Q: The target is a bacterial DUF6948 domain-containing protein, or possibly one domain of it: MIGKTCIIRTNSAGVFLGTVKERKGKEVLLTDARRIWYWDGAATLSQLANEGTSKPGNCKFPAPVAEVLLTEAIEIIPATEAAIASIAAVPAWKK
The starting binder is an antibody Fv: VH: QVQLQQPGAELVKPGASVKLSCKASGYDFTYSSMHWVKQRPGRGLEWIGRIIPVYNSRAYNEKFKSKATLQVDKPSSTAYMQLSSLTSEDSAVYYCARVVYSHHYQFVYWGQGTTLTVSS VL: QAVVTQESALTTSPGETVTLTCRSSTGAITTSNGPNWVQEKPDHLFTGLIGGTSNRIPGVPARFSGSLIGDKAALTITGGQTEDEAIYFCALLYGSTWVFGGGTKLTVL
Where is the site?

A: It centres on the target's helical stretch from Glu81 to Ala89. Around it lie helical Glu51, strand residues Thr5, Leu17 and Thr19, and loop residues including Asp32, Arg34, Ser54, Pro64 and Ala92. Binder residues carry a VH or VL label, and numbering runs sequentially along each chain. All structures and outcomes here are computed, and none has been checked by experiment.

Q: Do VH Tyr31→Val in CDR-H1 and VH His103→Gln in CDR-H3 improve on the starting design?

A: No, predicted binding declines. Neither design settles into a reliable pose, so contacts cannot explain it, and neither mutation can be blamed alone.

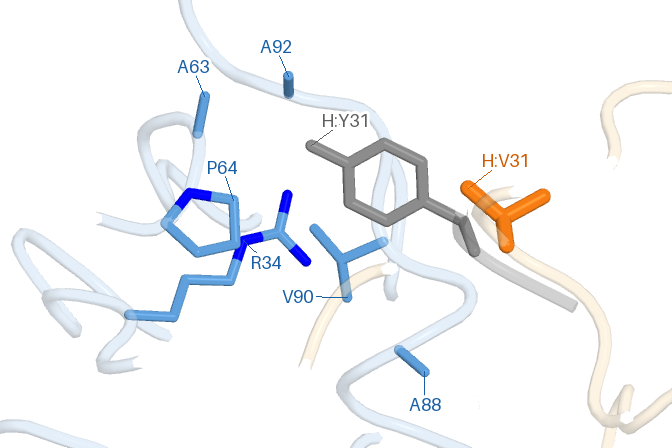
VH Tyr31→Val near target Arg34, Pro64 and Ala92, with the old side chain gray, the new one orange and target residues blue. Dashes in these pictures mark polar contacts in a single prediction; the description keeps to bonds found in a majority of the models.

Q: Does VH Tyr55→Leu in CDR-H2 raise, lower or preserve binding?

A: It raises predicted binding and becomes the best design so far. A defined pose emerges, with leucine against target Leu17 and Ala88. A compact, nonpolar side chain plausibly suits that greasy patch.

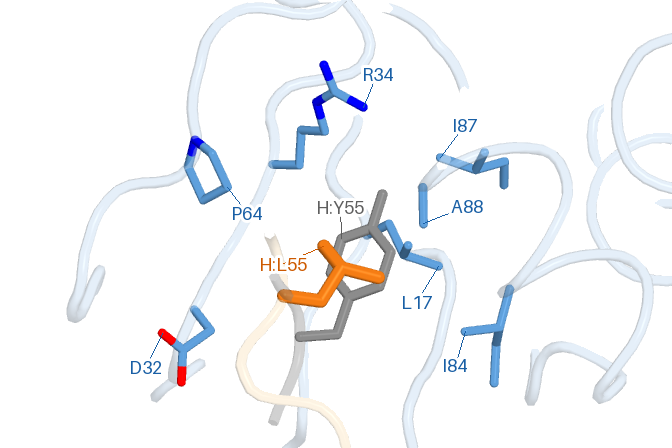
VH Tyr55→Leu near target Leu17, Ile84 and Ala88.

Q: Is VH Ser102→Asn in CDR-H3 a stronger binder than the best design so far?

A: No, it is predicted to be equivalent and is set aside. Serine only grazes target Thr53 and asparagine finds no lasting partner, so little seems at stake.

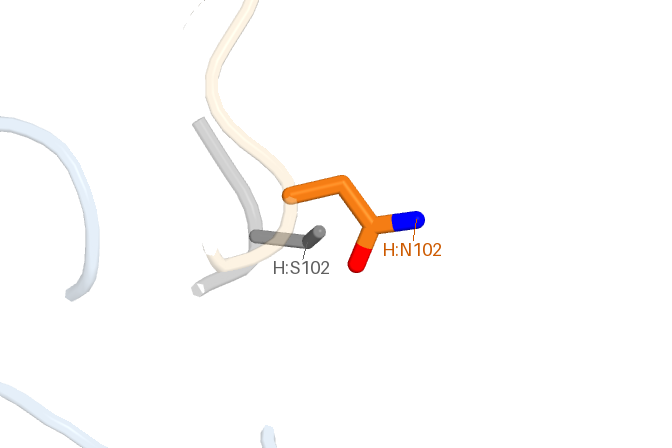
VH Ser102→Asn, with no target residue near enough to draw.

Q: Only improvements go forward. Does VH Arg50→Ser with VL Gly95→Ser qualify?

A: It doesn't; predicted binding falls sharply and the pose becomes uncertain. VH Arg50, in CDR-H2, forms a salt bridge with target Glu81, which VL Gly95, in CDR-L3, merely brushes. Losing the charge pair is the likelier cause, though the mutations are not separated.

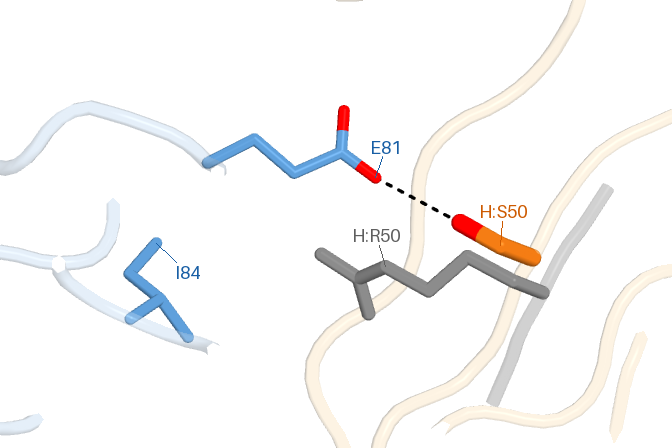
VH Arg50→Ser near target Glu81 and Ile84.

Q: Tighter or looser after VH Ser33→Thr in CDR-H1?

A: Much tighter in the model, so it is kept. Serine has no stable contact, while threonine lightly touches target Ala85. VH Tyr31 gains packing on Arg34, and VH Tyr101 a hydrogen bond to the Glu51 backbone. VH Tyr105 trades backbone bonds with Glu81 and Ala82 for one to the Glu81 side chain. The added methyl may help seat the surrounding loops.

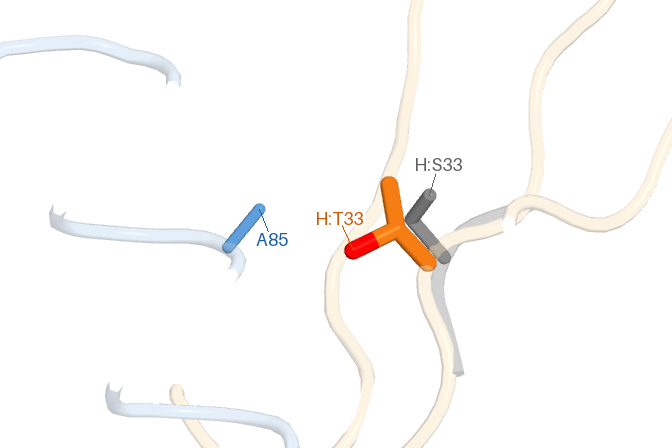
VH Ser33→Thr beside target Ala85.

Q: What is VH Asn56→Ile in CDR-H2 likely to do?

A: Likely diminish binding severely, so it is dropped. Asparagine rests against target Asp32, whereas isoleucine leaves no dependable pose. A branched hydrocarbon is probably a poor neighbour for that carboxylate.

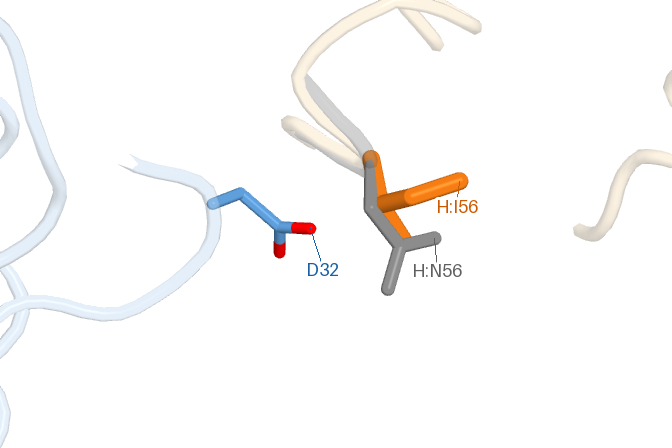
VH Asn56→Ile beside target Asp32.

Q: Does VL Leu93→Ile in CDR-L3 improve on the best design so far?

A: No, predicted binding is on a par, and leucine stays. Its packing on target Glu81 fades to a light touch with isoleucine. VH Tyr101 loses its bond to Glu51, and VH Tyr105 leaves Glu81 to bond with the Ala82 backbone, while VL Ser96 gains packing on Glu81. These changes may cancel out.

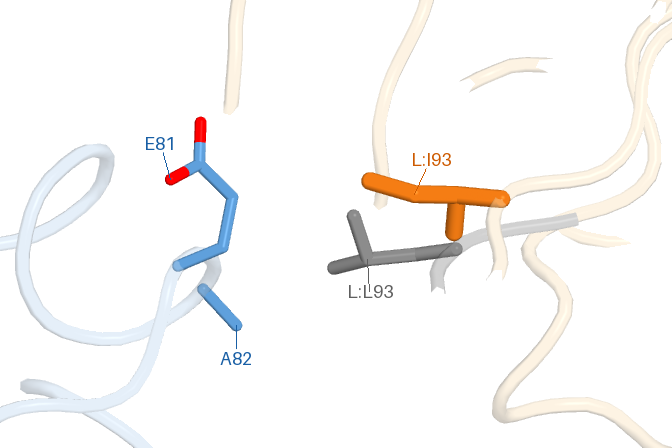
VL Leu93→Ile near target Glu81 and Ala82.

Q: Do VH Tyr101→Ile and VL Ser96→Gly raise, lower or preserve binding?

A: They preserve predicted binding and are not adopted. In CDR-H3, isoleucine retains tyrosine's packing on target Ala85 and Ser86 but loses Ala82 and the Glu51 hydrogen bond. VL position 96 skims Glu81 either way, and packing on Glu81 passes from VH Tyr105 to VH Arg50. The Glu51 bond appears dispensable here.

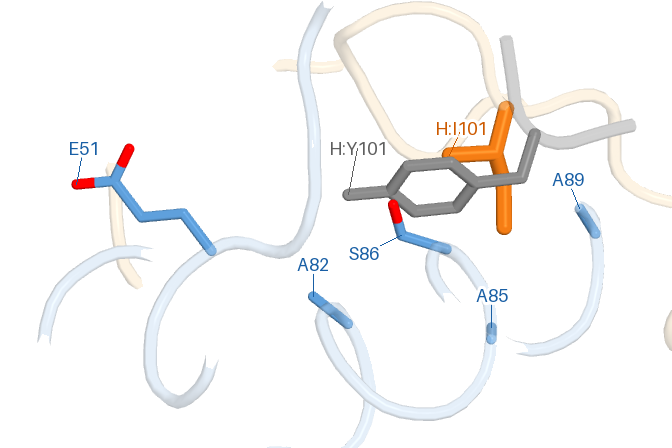
VH Tyr101→Ile near target Glu51, Ala82, Ala85 and Ser86.

Q: Is VH Leu55→Phe with VH His104→Arg a stronger binder?

A: No, it is modelled as equivalent, and neither is kept. Phenylalanine adds target Arg34, Pro64 and Ile84 to leucine's contacts, but VH Asn56 loses its packing on Asp32, and VH His103 on Ser54. VH position 104, in CDR-H3, makes no consistent contact with either side chain. The ring may gain ground at its neighbours' expense.

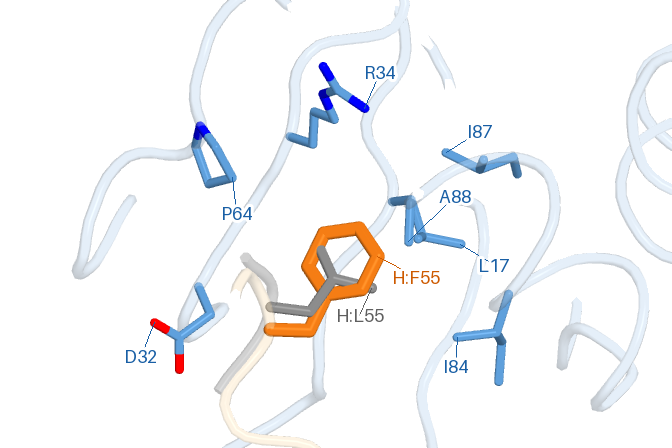
VH Leu55→Phe among target Leu17, Arg34, Pro64, Ile84 and Ala88.

Q: Does VH Met34→Leu with VH Ser57→Leu qualify as an improvement?

A: It qualifies; predicted binding goes up, and both carry forward. In CDR-H2, VH Ser57 just reaches target Thr5, while leucine sits against Thr5 and Ile84, extending the nonpolar contact. VH position 34, in CDR-H1, stays off the target, though an indirect contribution is possible.

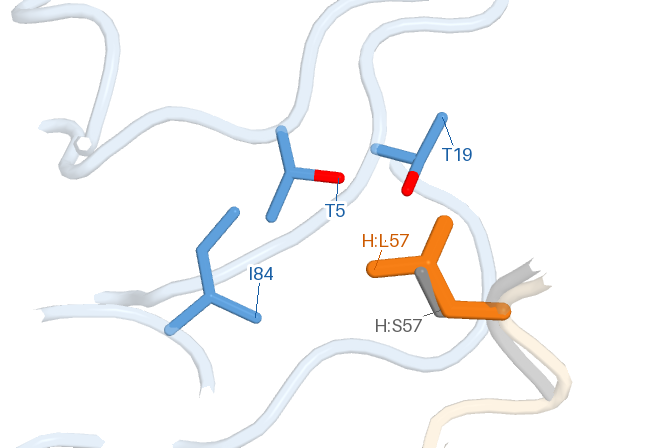
VH Ser57→Leu near target Thr5, Thr19 and Ile84.

Q: Tighter or looser after VH Tyr31→Phe?

A: Looser in the prediction, so tyrosine stays. Both rings lie against target Arg34 and Ala92. The hydroxyl seems to matter, but the contacts do not show why.

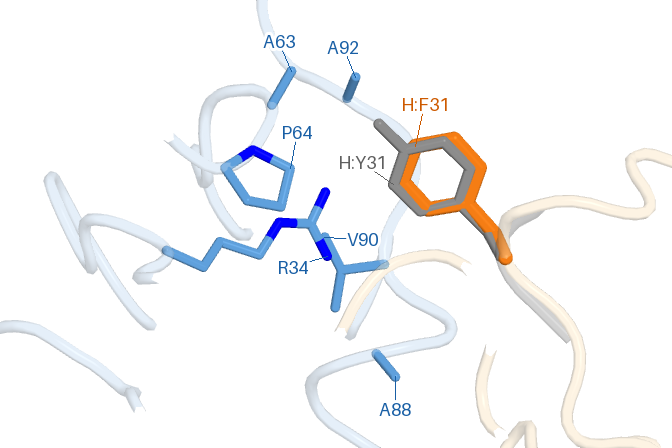
VH Tyr31→Phe near target Arg34 and Ala92.

Q: What are VH Pro53→Ile and VH Asn56→His, both in CDR-H2, likely to do?

A: Likely enhance binding, and both are kept. Asparagine now only brushes target Asp32, whereas histidine packs against it and forms a hydrogen bond, a natural match for a carboxylate. VH Ile52 also gains packing on Ile84. VH position 53 has no lasting contact before or after, but replacing proline could reshape the loop, so the credit cannot be divided.

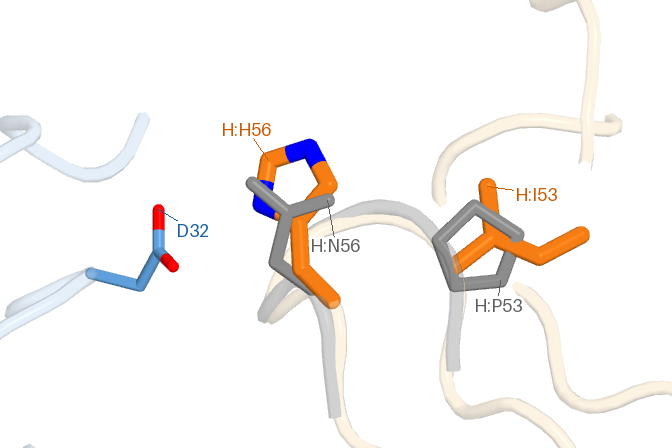
VH Asn56→His and VH Pro53→Ile, with target Asp32.

Q: Does VH Leu57→Gly improve on the best design so far?

A: No, predicted binding declines steeply, and leucine stays. Glycine gives up the packing on target Thr5 and may also loosen the loop. This supports a real role for the leucine.

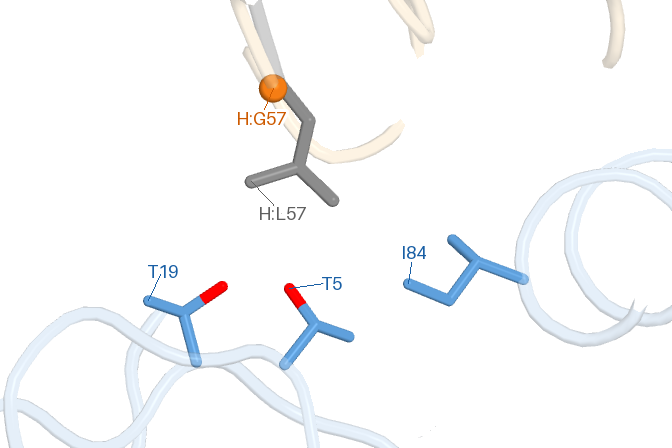
VH Leu57→Gly near target Thr5, Thr19 and Ile84.

Q: Does VH Leu55→Asn raise, lower or preserve binding?

A: It lowers predicted binding greatly and is discarded. The pose shifts: in place of leucine's contact with target Ala88, asparagine bonds to the Glu51 backbone and leans on Ser54. VH His56 loses its hold on Asp32. A polar amide presumably cannot anchor the loop on the nonpolar patch.

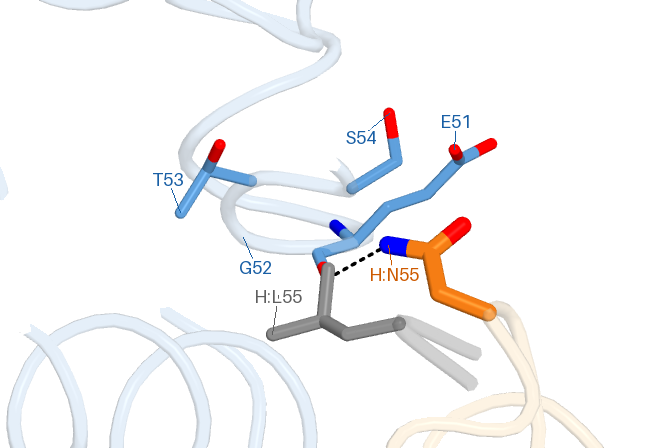
VH Leu55→Asn near target Glu51, Thr53 and Ser54, with the old binder overlaid on the new pose.

Q: Is VH Leu55→Arg a stronger binder?

A: No, it is predicted to be far weaker, so leucine remains. The binder docks differently, leaving behind the contact with target Ala88. Arginine forms a salt bridge with Glu51, bonds to the Gly41 and Gly52 backbones, and lies against Glu51, Thr53 and Ser54. These polar contacts apparently cannot make up for the original fit.

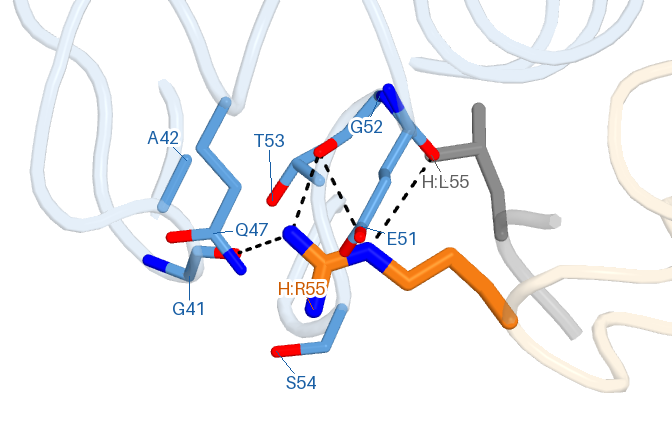
VH Leu55→Arg near target Gly41, Glu51, Gly52 and Ser54, with the old binder overlaid on the new pose.

Q: Does VH Ile52→Val in CDR-H2 qualify as an improvement?

A: It doesn't; predicted binding is flat, and isoleucine stays. Both side chains meet target Ile84. VH Leu57 gains packing on Ile84 while VH Leu55 loses Ala88, suggesting an even trade.

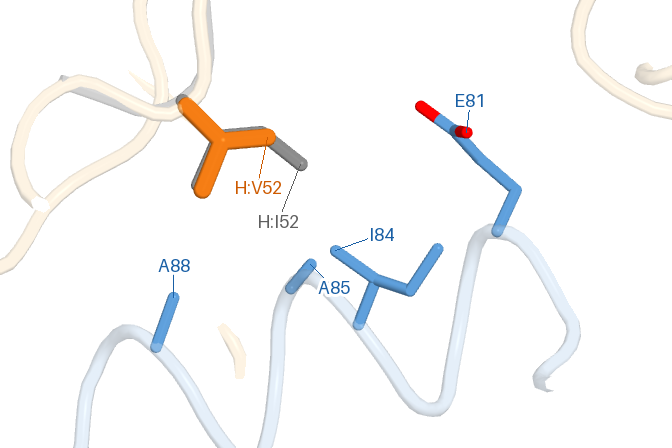
VH Ile52→Val near target Ile84, Ala85 and Ala88.

Q: Tighter or looser after VH Ser102→Gly with VL Ser96→Thr?

A: Neither, really, in the model, so this round changes nothing. VH position 102 grazes target Thr53 and Ser54, with glycine also brushing Pro56, and VL position 96 still skims Glu81. Both look peripheral.

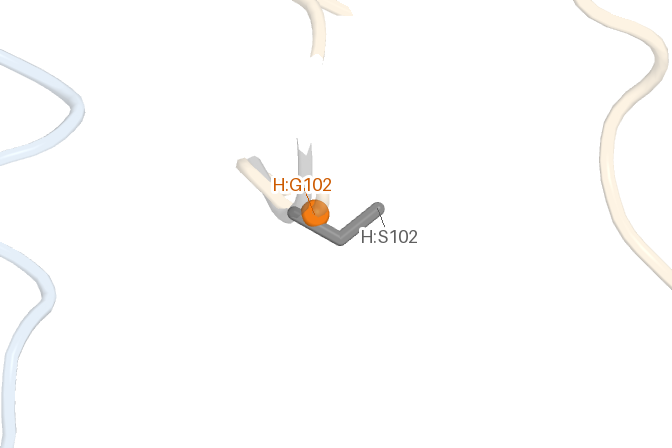
VH Ser102→Gly, with no target residue within drawing range.

Q: Which design is best overall?

A: The one carrying VH Ser33→Thr, Met34→Leu, Pro53→Ile, Tyr55→Leu, Asn56→His and Ser57→Leu, with VL unchanged. It has a well-defined modelled interface and is predicted to bind far better than the start.

Its sequence is: VH: QVQLQQPGAELVKPGASVKLSCKASGYDFTYSTLHWVKQRPGRGLEWIGRIIIVLHLRAYNEKFKSKATLQVDKPSSTAYMQLSSLTSEDSAVYYCARVVYSHHYQFVYWGQGTTLTVSS VL: QAVVTQESALTTSPGETVTLTCRSSTGAITTSNGPNWVQEKPDHLFTGLIGGTSNRIPGVPARFSGSLIGDKAALTITGGQTEDEAIYFCALLYGSTWVFGGGTKLTVL

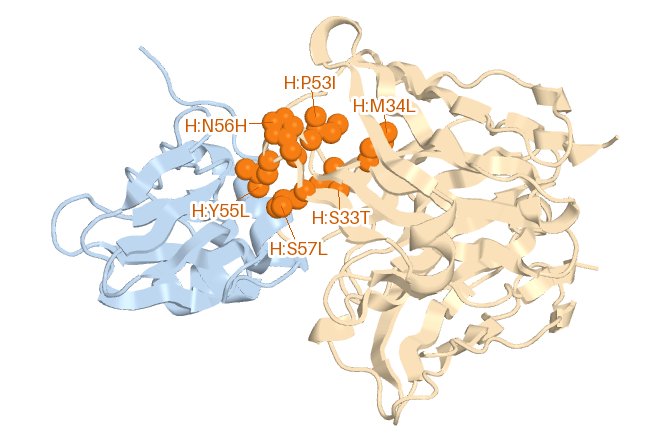
The final complex, with the target pale blue, the binder pale orange and side chains that differ from the start as orange spheres.

Q: What does this target want from a binder?

A: The predictions favor a nonpolar CDR-H2 face: VH Ile52 on target Ile84, VH Val54 on Pro64 and Ala88, VH Leu55 on Ala88, and VH Leu57 on Thr5. Alongside it, the target's acids suit polar partners, with VH Arg50 pairing with Glu81 and VH His56 bonding to Asp32. CDR-H1 does best with threonine at VH 33 and tyrosine at VH 31, against Arg34 and Ala92.

VH Tyr105 and VL Leu93 also flank Glu81, while VH Tyr101 and VH His103 bond to the Glu51 and Ser54 backbones. VH 101, VH 102, VH 104, VL 93 and VL 96 tolerate the substitutions tried.

The predictions disfavor asparagine or arginine at VH 55, isoleucine at VH 56, glycine at VH 57, phenylalanine at VH 31 and, probably, removing the charge at VH 50. Extra contacts are not expected to help when they cost the pose.